User: The target is a MarR-family DNA-binding transcriptional regulator from Laceyella.

Target sequence: MIIQNMDSYINRLFRAIMLAMEQMKPGLKKSLEEEGVTSTQFYILLYLLKNGGSKVSDLAKWMEVKPSAVTTIIDRLVHHGFVSREHDEADRRIVRLRLTEGGKERLEGIKSKRLNILKEQLTHLSEAEIRMLTDLCEKIAGITPE

Starting minibinder: SSSSSFLFFLLAAFIRDDAEEMYEELVEVEKEDDDDDDDEDDDEKEERIDRLVVKQASIYLETF

Backbone model:
């Protein structure tokens, strides 16, 4: 059954995945625009969500920029109410950033819109096919079934 | 393992546009803060974008 055409199926799989990804990209970009954030702002919000906040210096290190550049970018997020800025109580030279409820709502809005884009892409699949696809992708990723 | 690398590669390709946009914004902000005229060459730009892709992919997987 698996024959001299295995390379052909692998190429077809890869091409189909890339085409499906290209079809979703405009919607992914639109999800950010509709929520009023740039790509840079989006990843900063994700960073703050994951780490439960951050010193400006740590975010600058992650972004590979000077702390002054972070301050410039963050000013807009603070103005829009997505991020809060506080001096450390113990050392006032340390500036800490935290994701606000407004910022969390922005991320949830983006997440919801992107989930809908994925659902639309999967409309052609039955529930059983989606479960099988999930199982196969997890197997490829090395995720052990529970 | 290699299976994890395959899916990470797909995610990285998926978000590369975001990393390029971040690169352009970071470069713009850095020029405003610094009188240093040392522009990154094409190899340095691509290496920096590659690092941004990895960072963005990692944080995306950890939060979404």
């Amino acid at each position: 059954m698996i024959i001299q055409n295995m390379d052909s199926y692998i190429n077809r799989l890869f091409r189909a995945i890339m085409l499906a990804m290209e079809q979703m990209k405009p919607g992914l970009k639109k999800s950010l625009e509709e929520e009023g954030v740039t790509s840079t702002q989006f990843y900063i919000l994700l960073y703050l969500l994951k780490n439960g906040g951050s010193k400006v210096s740590d975010l600058a290190k992650w972004m590979e920029v000077k702390p002054s550049a972070v301050t410039t970018i963050i000013d807009r997020l603070v103005h829009h109410g997505f991020v809060s800025r506080e001096h450390d109580e113990a050392d006032r030279r340390i500036v800490r950033l935290r994701l606000t409820e407004g910022g969390k709502e922005r991320l949830e809005g983006i997440k919801s819109k992107r989930l809908n884009i994925l659902k639309e892409q999967l409309t052609h699949l039955s529930e059983a096919e989606i479960r099988m696809l999930t199982d196969l992708c997890e197997k490829i990723a090395g995720i052990t079934p529970e | 393992s290699s299976s994890s690398s395959f899916l990470f590669f797909l995610l990285a390709a998926f978000i590369r546009d975001d990393a390029e946009e971040m690169y352009e914004e970071l470069v713009e902000v850095e020029k405003e803060d610094d009188d240093d005229d040392d522009d990154e060459d094409d190899d340095e730009k691509e290496e920096r974008i590659d690092r941004l892709v990895v960072k963005q992919a990692s944080i995306y997987l950890e939060t979404f």

Reply: Every structure and outcome here reflects a computational prediction of the interface, not a laboratory measurement.

User: Could you tell me whether S3M with M22L weakens this binder?

Reply: Yes, it is predicted to be weaker. In the binder's opening loop, M3 trades a hydrogen bond to the backbone of target I140 for packing against that residue. In its first helix, L22 keeps target T40 but misses Y43, which the longer methionine reaches. Binder D18 also loses its hydrogen bond to target S39. The starting design remains the current lead.

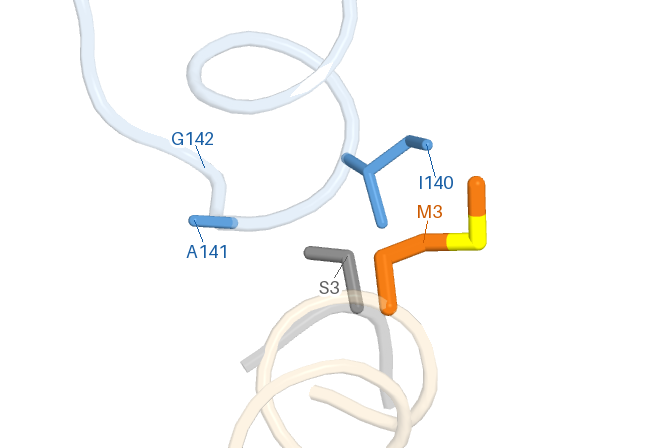
S3M near target I140 and A141, with the old side chain gray, the new one orange and target residues blue. In every panel, a dashed line is a polar contact in that particular model; some don't hold up in repeat predictions, and the text doesn't count them.

User: Determine whether binding rises after D18Y and F64L.

Reply: No, predicted binding falls. Binder D18, in the first helix, hydrogen-bonds to target S39 and Y43, whereas tyrosine only packs against S39. At the binder's tail, leucine gives up the contacts F64 makes with target F42, L46 and K111. Either loss could be responsible.

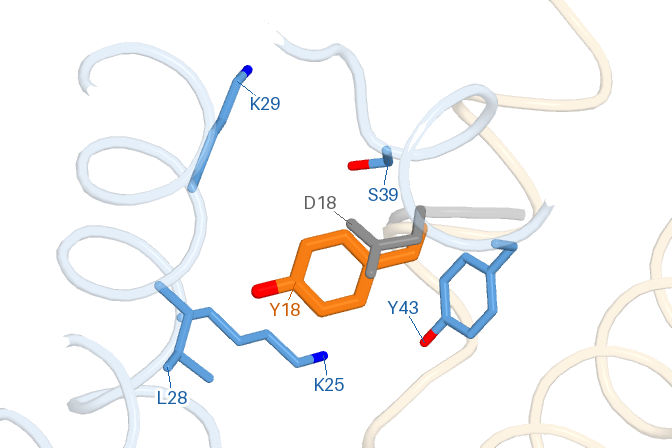
D18Y beside target S39 and Y43.

User: Tell me whether F14A with D18L affects binding.

Reply: It seems to: modelled binding weakens sharply. Binder F14, in the first helix, rests on target M21 and L28, while alanine only grazes the surface. L18 still touches target S39 and Y43, but its side chain cannot hydrogen-bond. The mutant probably suffers from losing both hydrophobic bulk and a polar anchor.

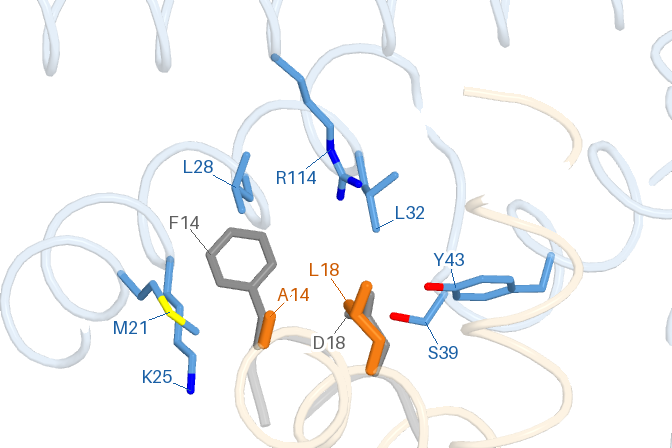
F14A and D18L among target M21, L28, S39 and Y43.

User: Evaluate the effect of K55Q and T63S on affinity.

Reply: Predicted affinity drops steeply. Both edits lie in the binder's second helix. Q55 preserves the packing and backbone hydrogen bond with target W62 but, being neutral, loses the salt bridge to target E64. S63 lacks threonine's methyl group and largely withdraws from target L46 and K50. Charge and packing may both count.

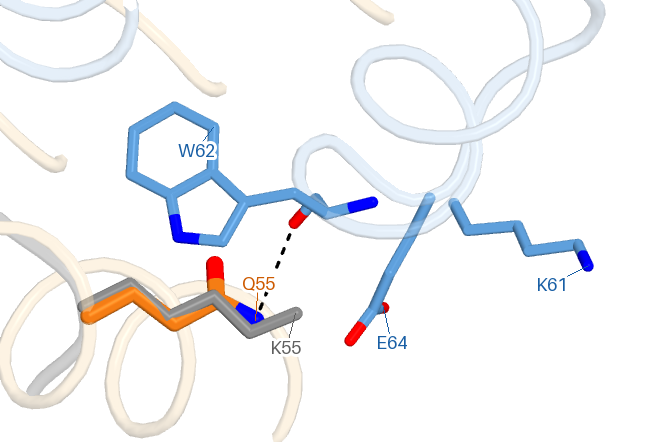
K55Q beside target W62 and E64.

User: True or false: the mutant with M22Y and D33E binds less tightly than the current lead.

Reply: True, according to the prediction. Binder Y22 keeps target T40 but exchanges Y43 for M63. Further along the first helix, E33 retains aspartate's hydrogen bonds to target S68 and the A69 backbone, and adds packing on S68. Contacts with target I140, I73 and E64 fade elsewhere, so the larger side chains may shift the fit.

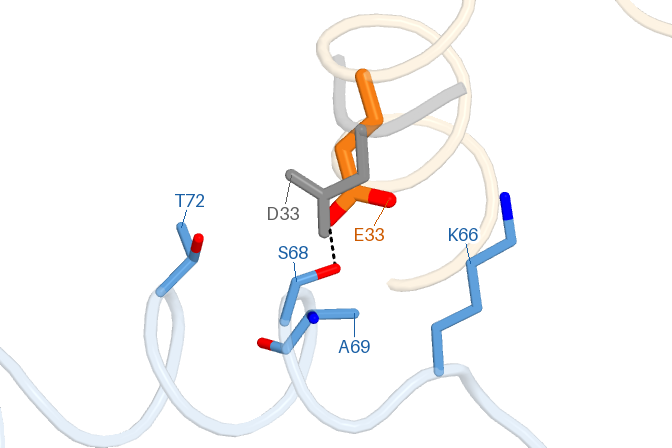
D33E near target S68 and A69.

User: S4G with E62D: keep or toss, binding-wise?

Reply: Either, since predicted binding is about equal; the current lead stays. G4 drops the binder loop's hydrogen bond to the backbone of target A141, and neighboring contacts with target I140 go too. In the second helix, D62 still packs on target K50 and adds a salt bridge. That may offset the losses, or both may matter little.

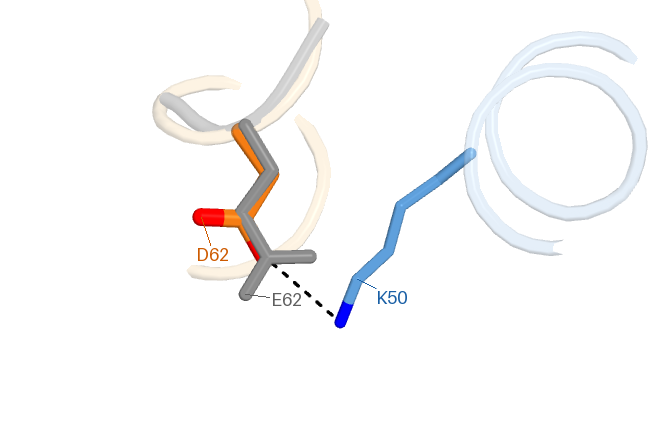
E62D beside target K50.

User: I wonder whether E30R with R51P makes a weaker binder.

Reply: Yes, much weaker in the prediction. Binder R30 gains a hydrogen bond to the backbone of target E64, which the original glutamate hardly reaches. But P51 removes an arginine's packing and salt bridge with that same target residue. Proline also lacks a backbone NH and may distort the binder's second helix.

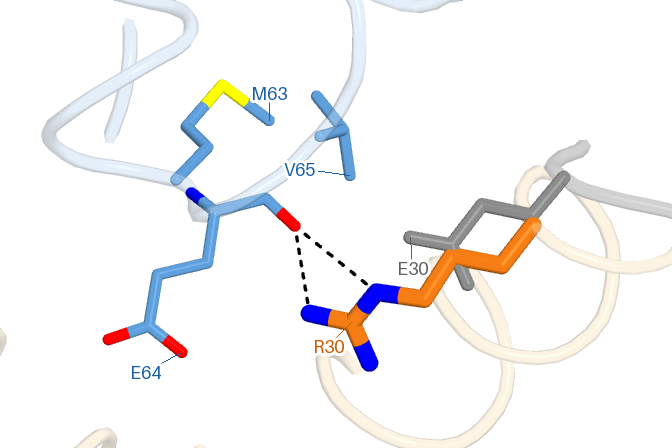
E30R near target E64 and V65.

User: Does binding rise after R51E and F64R?

Reply: No, computed binding falls a long way. Binder E51 puts a negative charge beside target E64, likely turning attraction into repulsion. At the tail, R64 abandons target F42 and L46 and only brushes K111, itself positive. Neither charge seems suited to its surroundings.

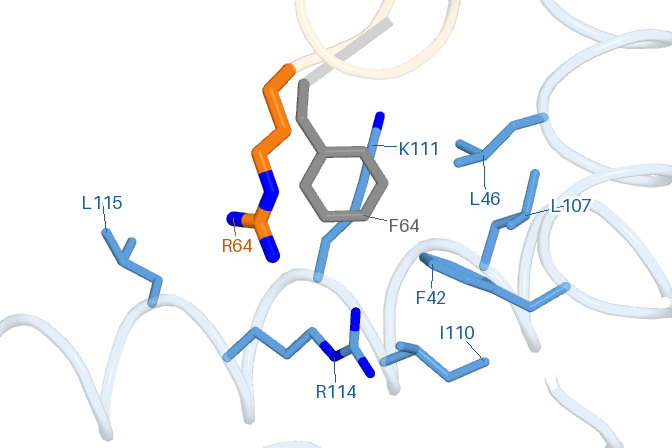
F64R among target F42, L46 and K111.

User: Do L10W and D18Y affect how it binds?

Reply: They seem to: predicted binding is far weaker. In the binder's first helix, W10 keeps leucine's contacts with target F14 and I17 and adds M21. Y18 again forfeits the hydrogen bonds to target S39 and Y43, and binder Y60 loses its bond to target R114. Every replacement of D18 appears in a poorer mutant, suggesting its carboxylate matters, though none isolates it.

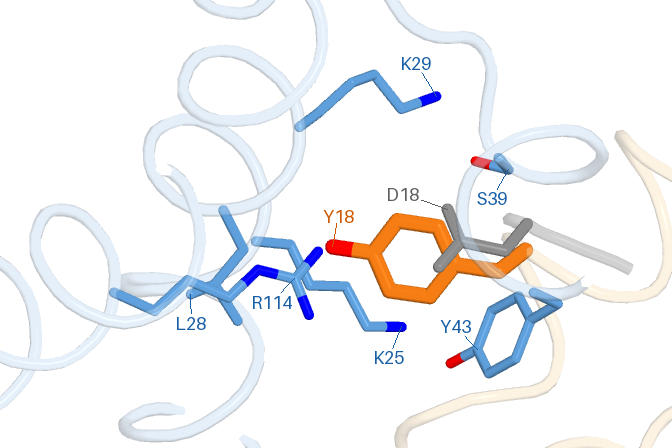
D18Y with target S39, Y43 and R114.

User: What do V29Y and L52A do to affinity?

Reply: Modelled affinity decreases. Binder Y29, in the first helix, meets the same target A69, T72 and I73 as the compact valine. A52, in the second helix, loses only a glancing contact with target M63. The contacts don't clearly explain the decline.

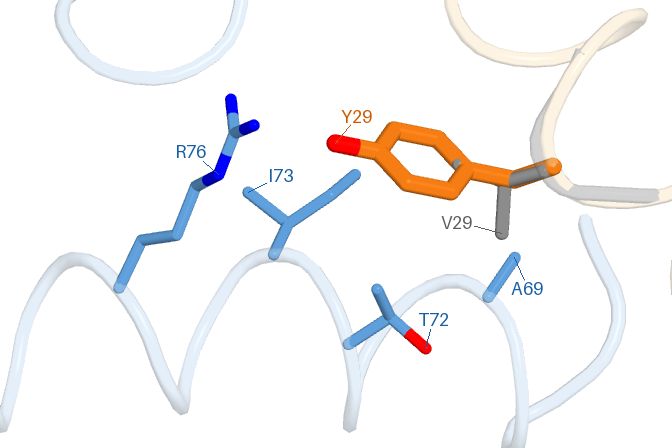
V29Y against target A69, T72 and I73.

User: True or false: I59M with F64E binds less tightly than the current lead.

Reply: True, it is expected to bind less tightly. Binder M59, in the second helix, keeps target L46, Y47, K50 and W62 but loses Y43. Glutamate at the tail finds no stable partner, and binder Y60 loses target F42 and R114. Leucine, arginine and glutamate all fail to reproduce binder F64's packing, which suggests this hydrophobic patch suits an aromatic ring.

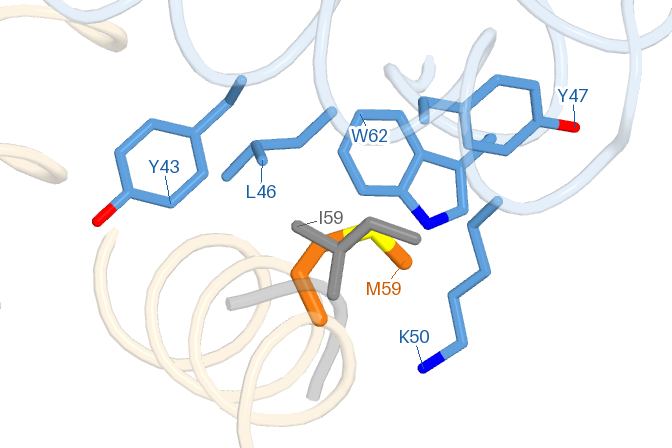
I59M among target Y43, L46, Y47, K50 and W62.

User: Keep or toss M22F with E30Y?

Reply: Toss; predicted binding worsens. Binder F22, like tyrosine there, keeps target T40 and swaps Y43 for M63. Y30 gains packing on target V65 and a hydrogen bond to the K66 backbone, but binder D33 loses its bond to target S68. Flexible methionine may fit position 22 better than leucine or a ring, although each comes with another edit.

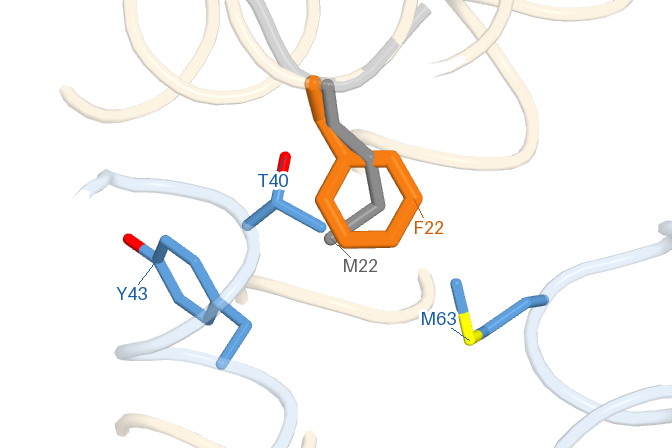
M22F near target T40, Y43 and M63.

User: Might A13R with F14L weaken the binder?

Reply: Not weaker; it is predicted to be stronger, and becomes the current lead. Where binder A13 only skims target K25, arginine packs against target M18 and M21, plausibly through its long aliphatic stem. L14 preserves phenylalanine's contacts with target M21 and L28 and adds K25. Given the alanine mutant, position 14 seems to need hydrophobic bulk but not a ring. The credit cannot be divided between the edits.

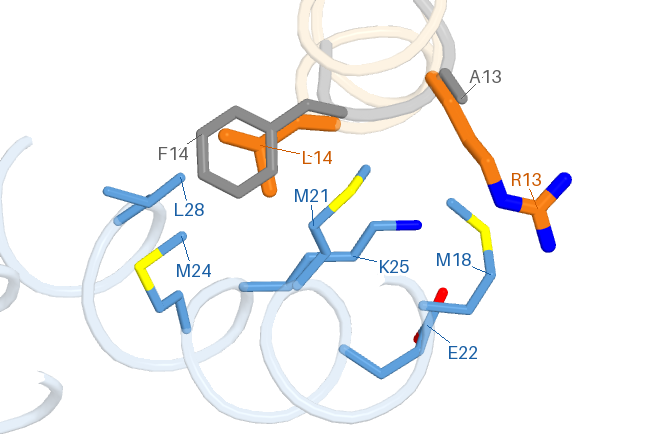
A13R and F14L against target M18, M21, K25 and L28.

User: Determine whether binding rises after D33N and Q56I.

Reply: Yes, predicted binding rises, and both edits join R13 and L14 in the current lead. Binder D33 hydrogen-bonds to target S68, while asparagine, which can donate as well as accept, bonds to the S68 backbone and T72. In the second helix, I56 keeps glutamine's packing on target Y43 and adds W62. A nonpolar side chain plausibly suits those rings, though either edit could drive the gain.

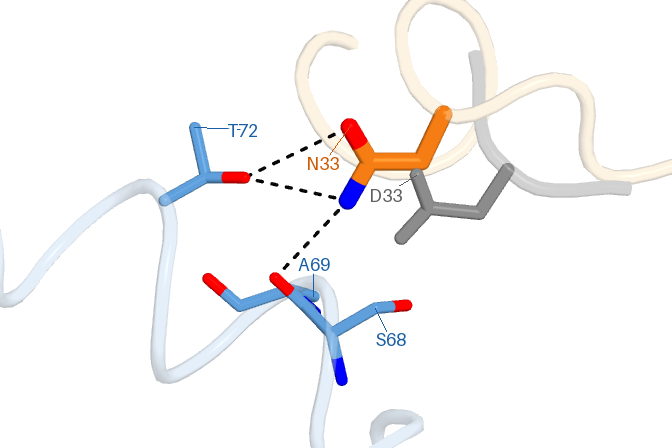
D33N beside target S68, A69 and T72.

User: Tell me whether E21D with I59L affects binding.

Reply: It doesn't appear to in the prediction, so neither edit carries forward. In the binder's first helix, the shorter D21 keeps the salt bridge to target K29 but loses the hydrogen bond to S39. L59 retains isoleucine's partners and adds target Y43, which I59 no longer touches in the current lead. Both conservative swaps seem tolerated.

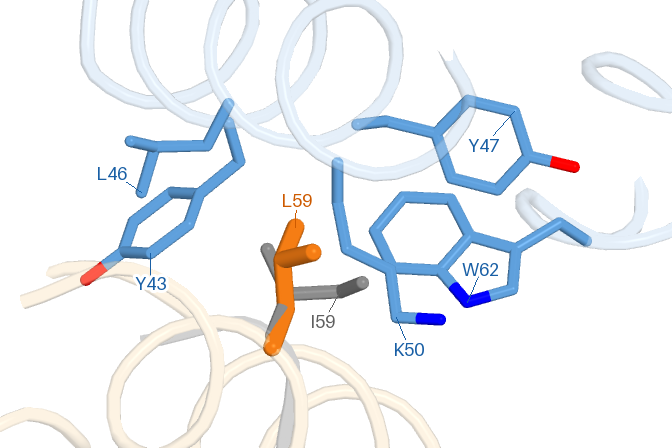
I59L among target Y43, L46, Y47, K50 and W62.

User: Evaluate the effect of L7F and E25T on affinity.

Reply: There is no discernible effect on predicted affinity, and the current lead stands. Binder F7 packs on target C137, I140 and A141, where leucine only grazes A141. Further along the first helix, T25 still touches target T40 but loses glutamate's hydrogen bonds to T38 and T40. Binder M22 also slips off target S39 and Y43. Gains and losses may cancel.

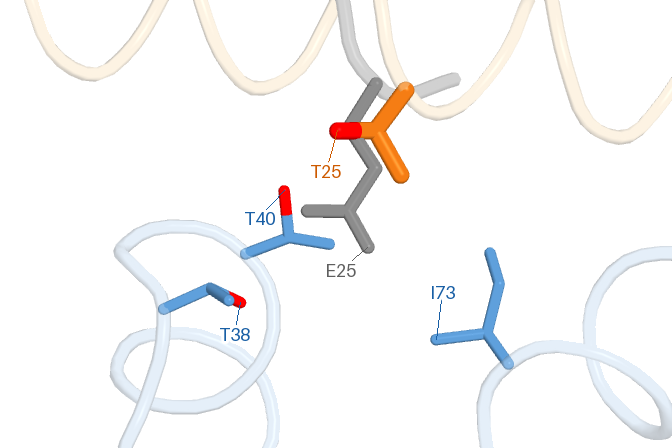
E25T beside target T38 and T40.

User: Which design is best overall, and what does this target want?

Reply: The best carries A13R, F14L, D33N and Q56I, and is predicted to bind better than the start, with a confidently modelled interface.

Final sequence: SSSSSFLFFLLARLIRDDAEEMYEELVEVEKENDDDDDDEDDDEKEERIDRLVVKIASIYLETF

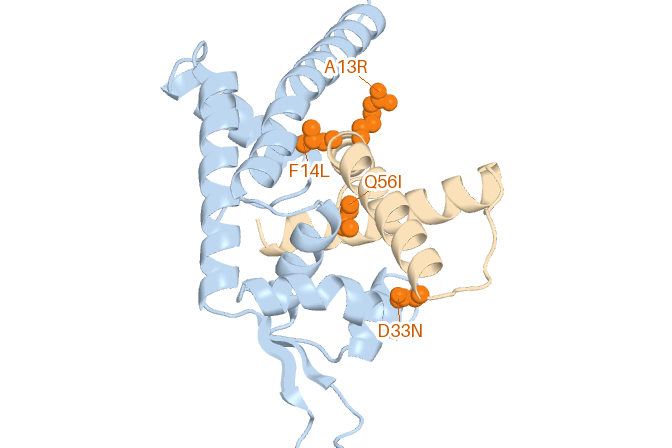
The final complex, with the target pale blue, the binder pale orange and changed side chains as orange spheres.

Because the edits come in pairs, preferences at single positions are inferences. Along the binder's first helix, the predictions favor a long side chain at 13 against target M18 and leucine at 14 against target M21 and L28. They favor binder D18 hydrogen-bonding to target S39 and Y43, methionine at 22 beside target T40 and Y43, compact valine at 29, and asparagine at 33 for target S68 and T72.

On the binder's second helix and tail, they favor positive R51 and K55 facing target E64, and branched hydrophobic side chains at 56 and 59 around target W62. Binder T63 sits against target K50, while aromatic Y60 and F64 cover the patch around target F42.

The predictions disfavor replacing binder D18 or F64, shrinking 14 to alanine, putting rings at 22, and removing the positive charges at 51 or 55, whether with proline, glutamate or glutamine. Extra contacts alone do not ensure better predicted binding.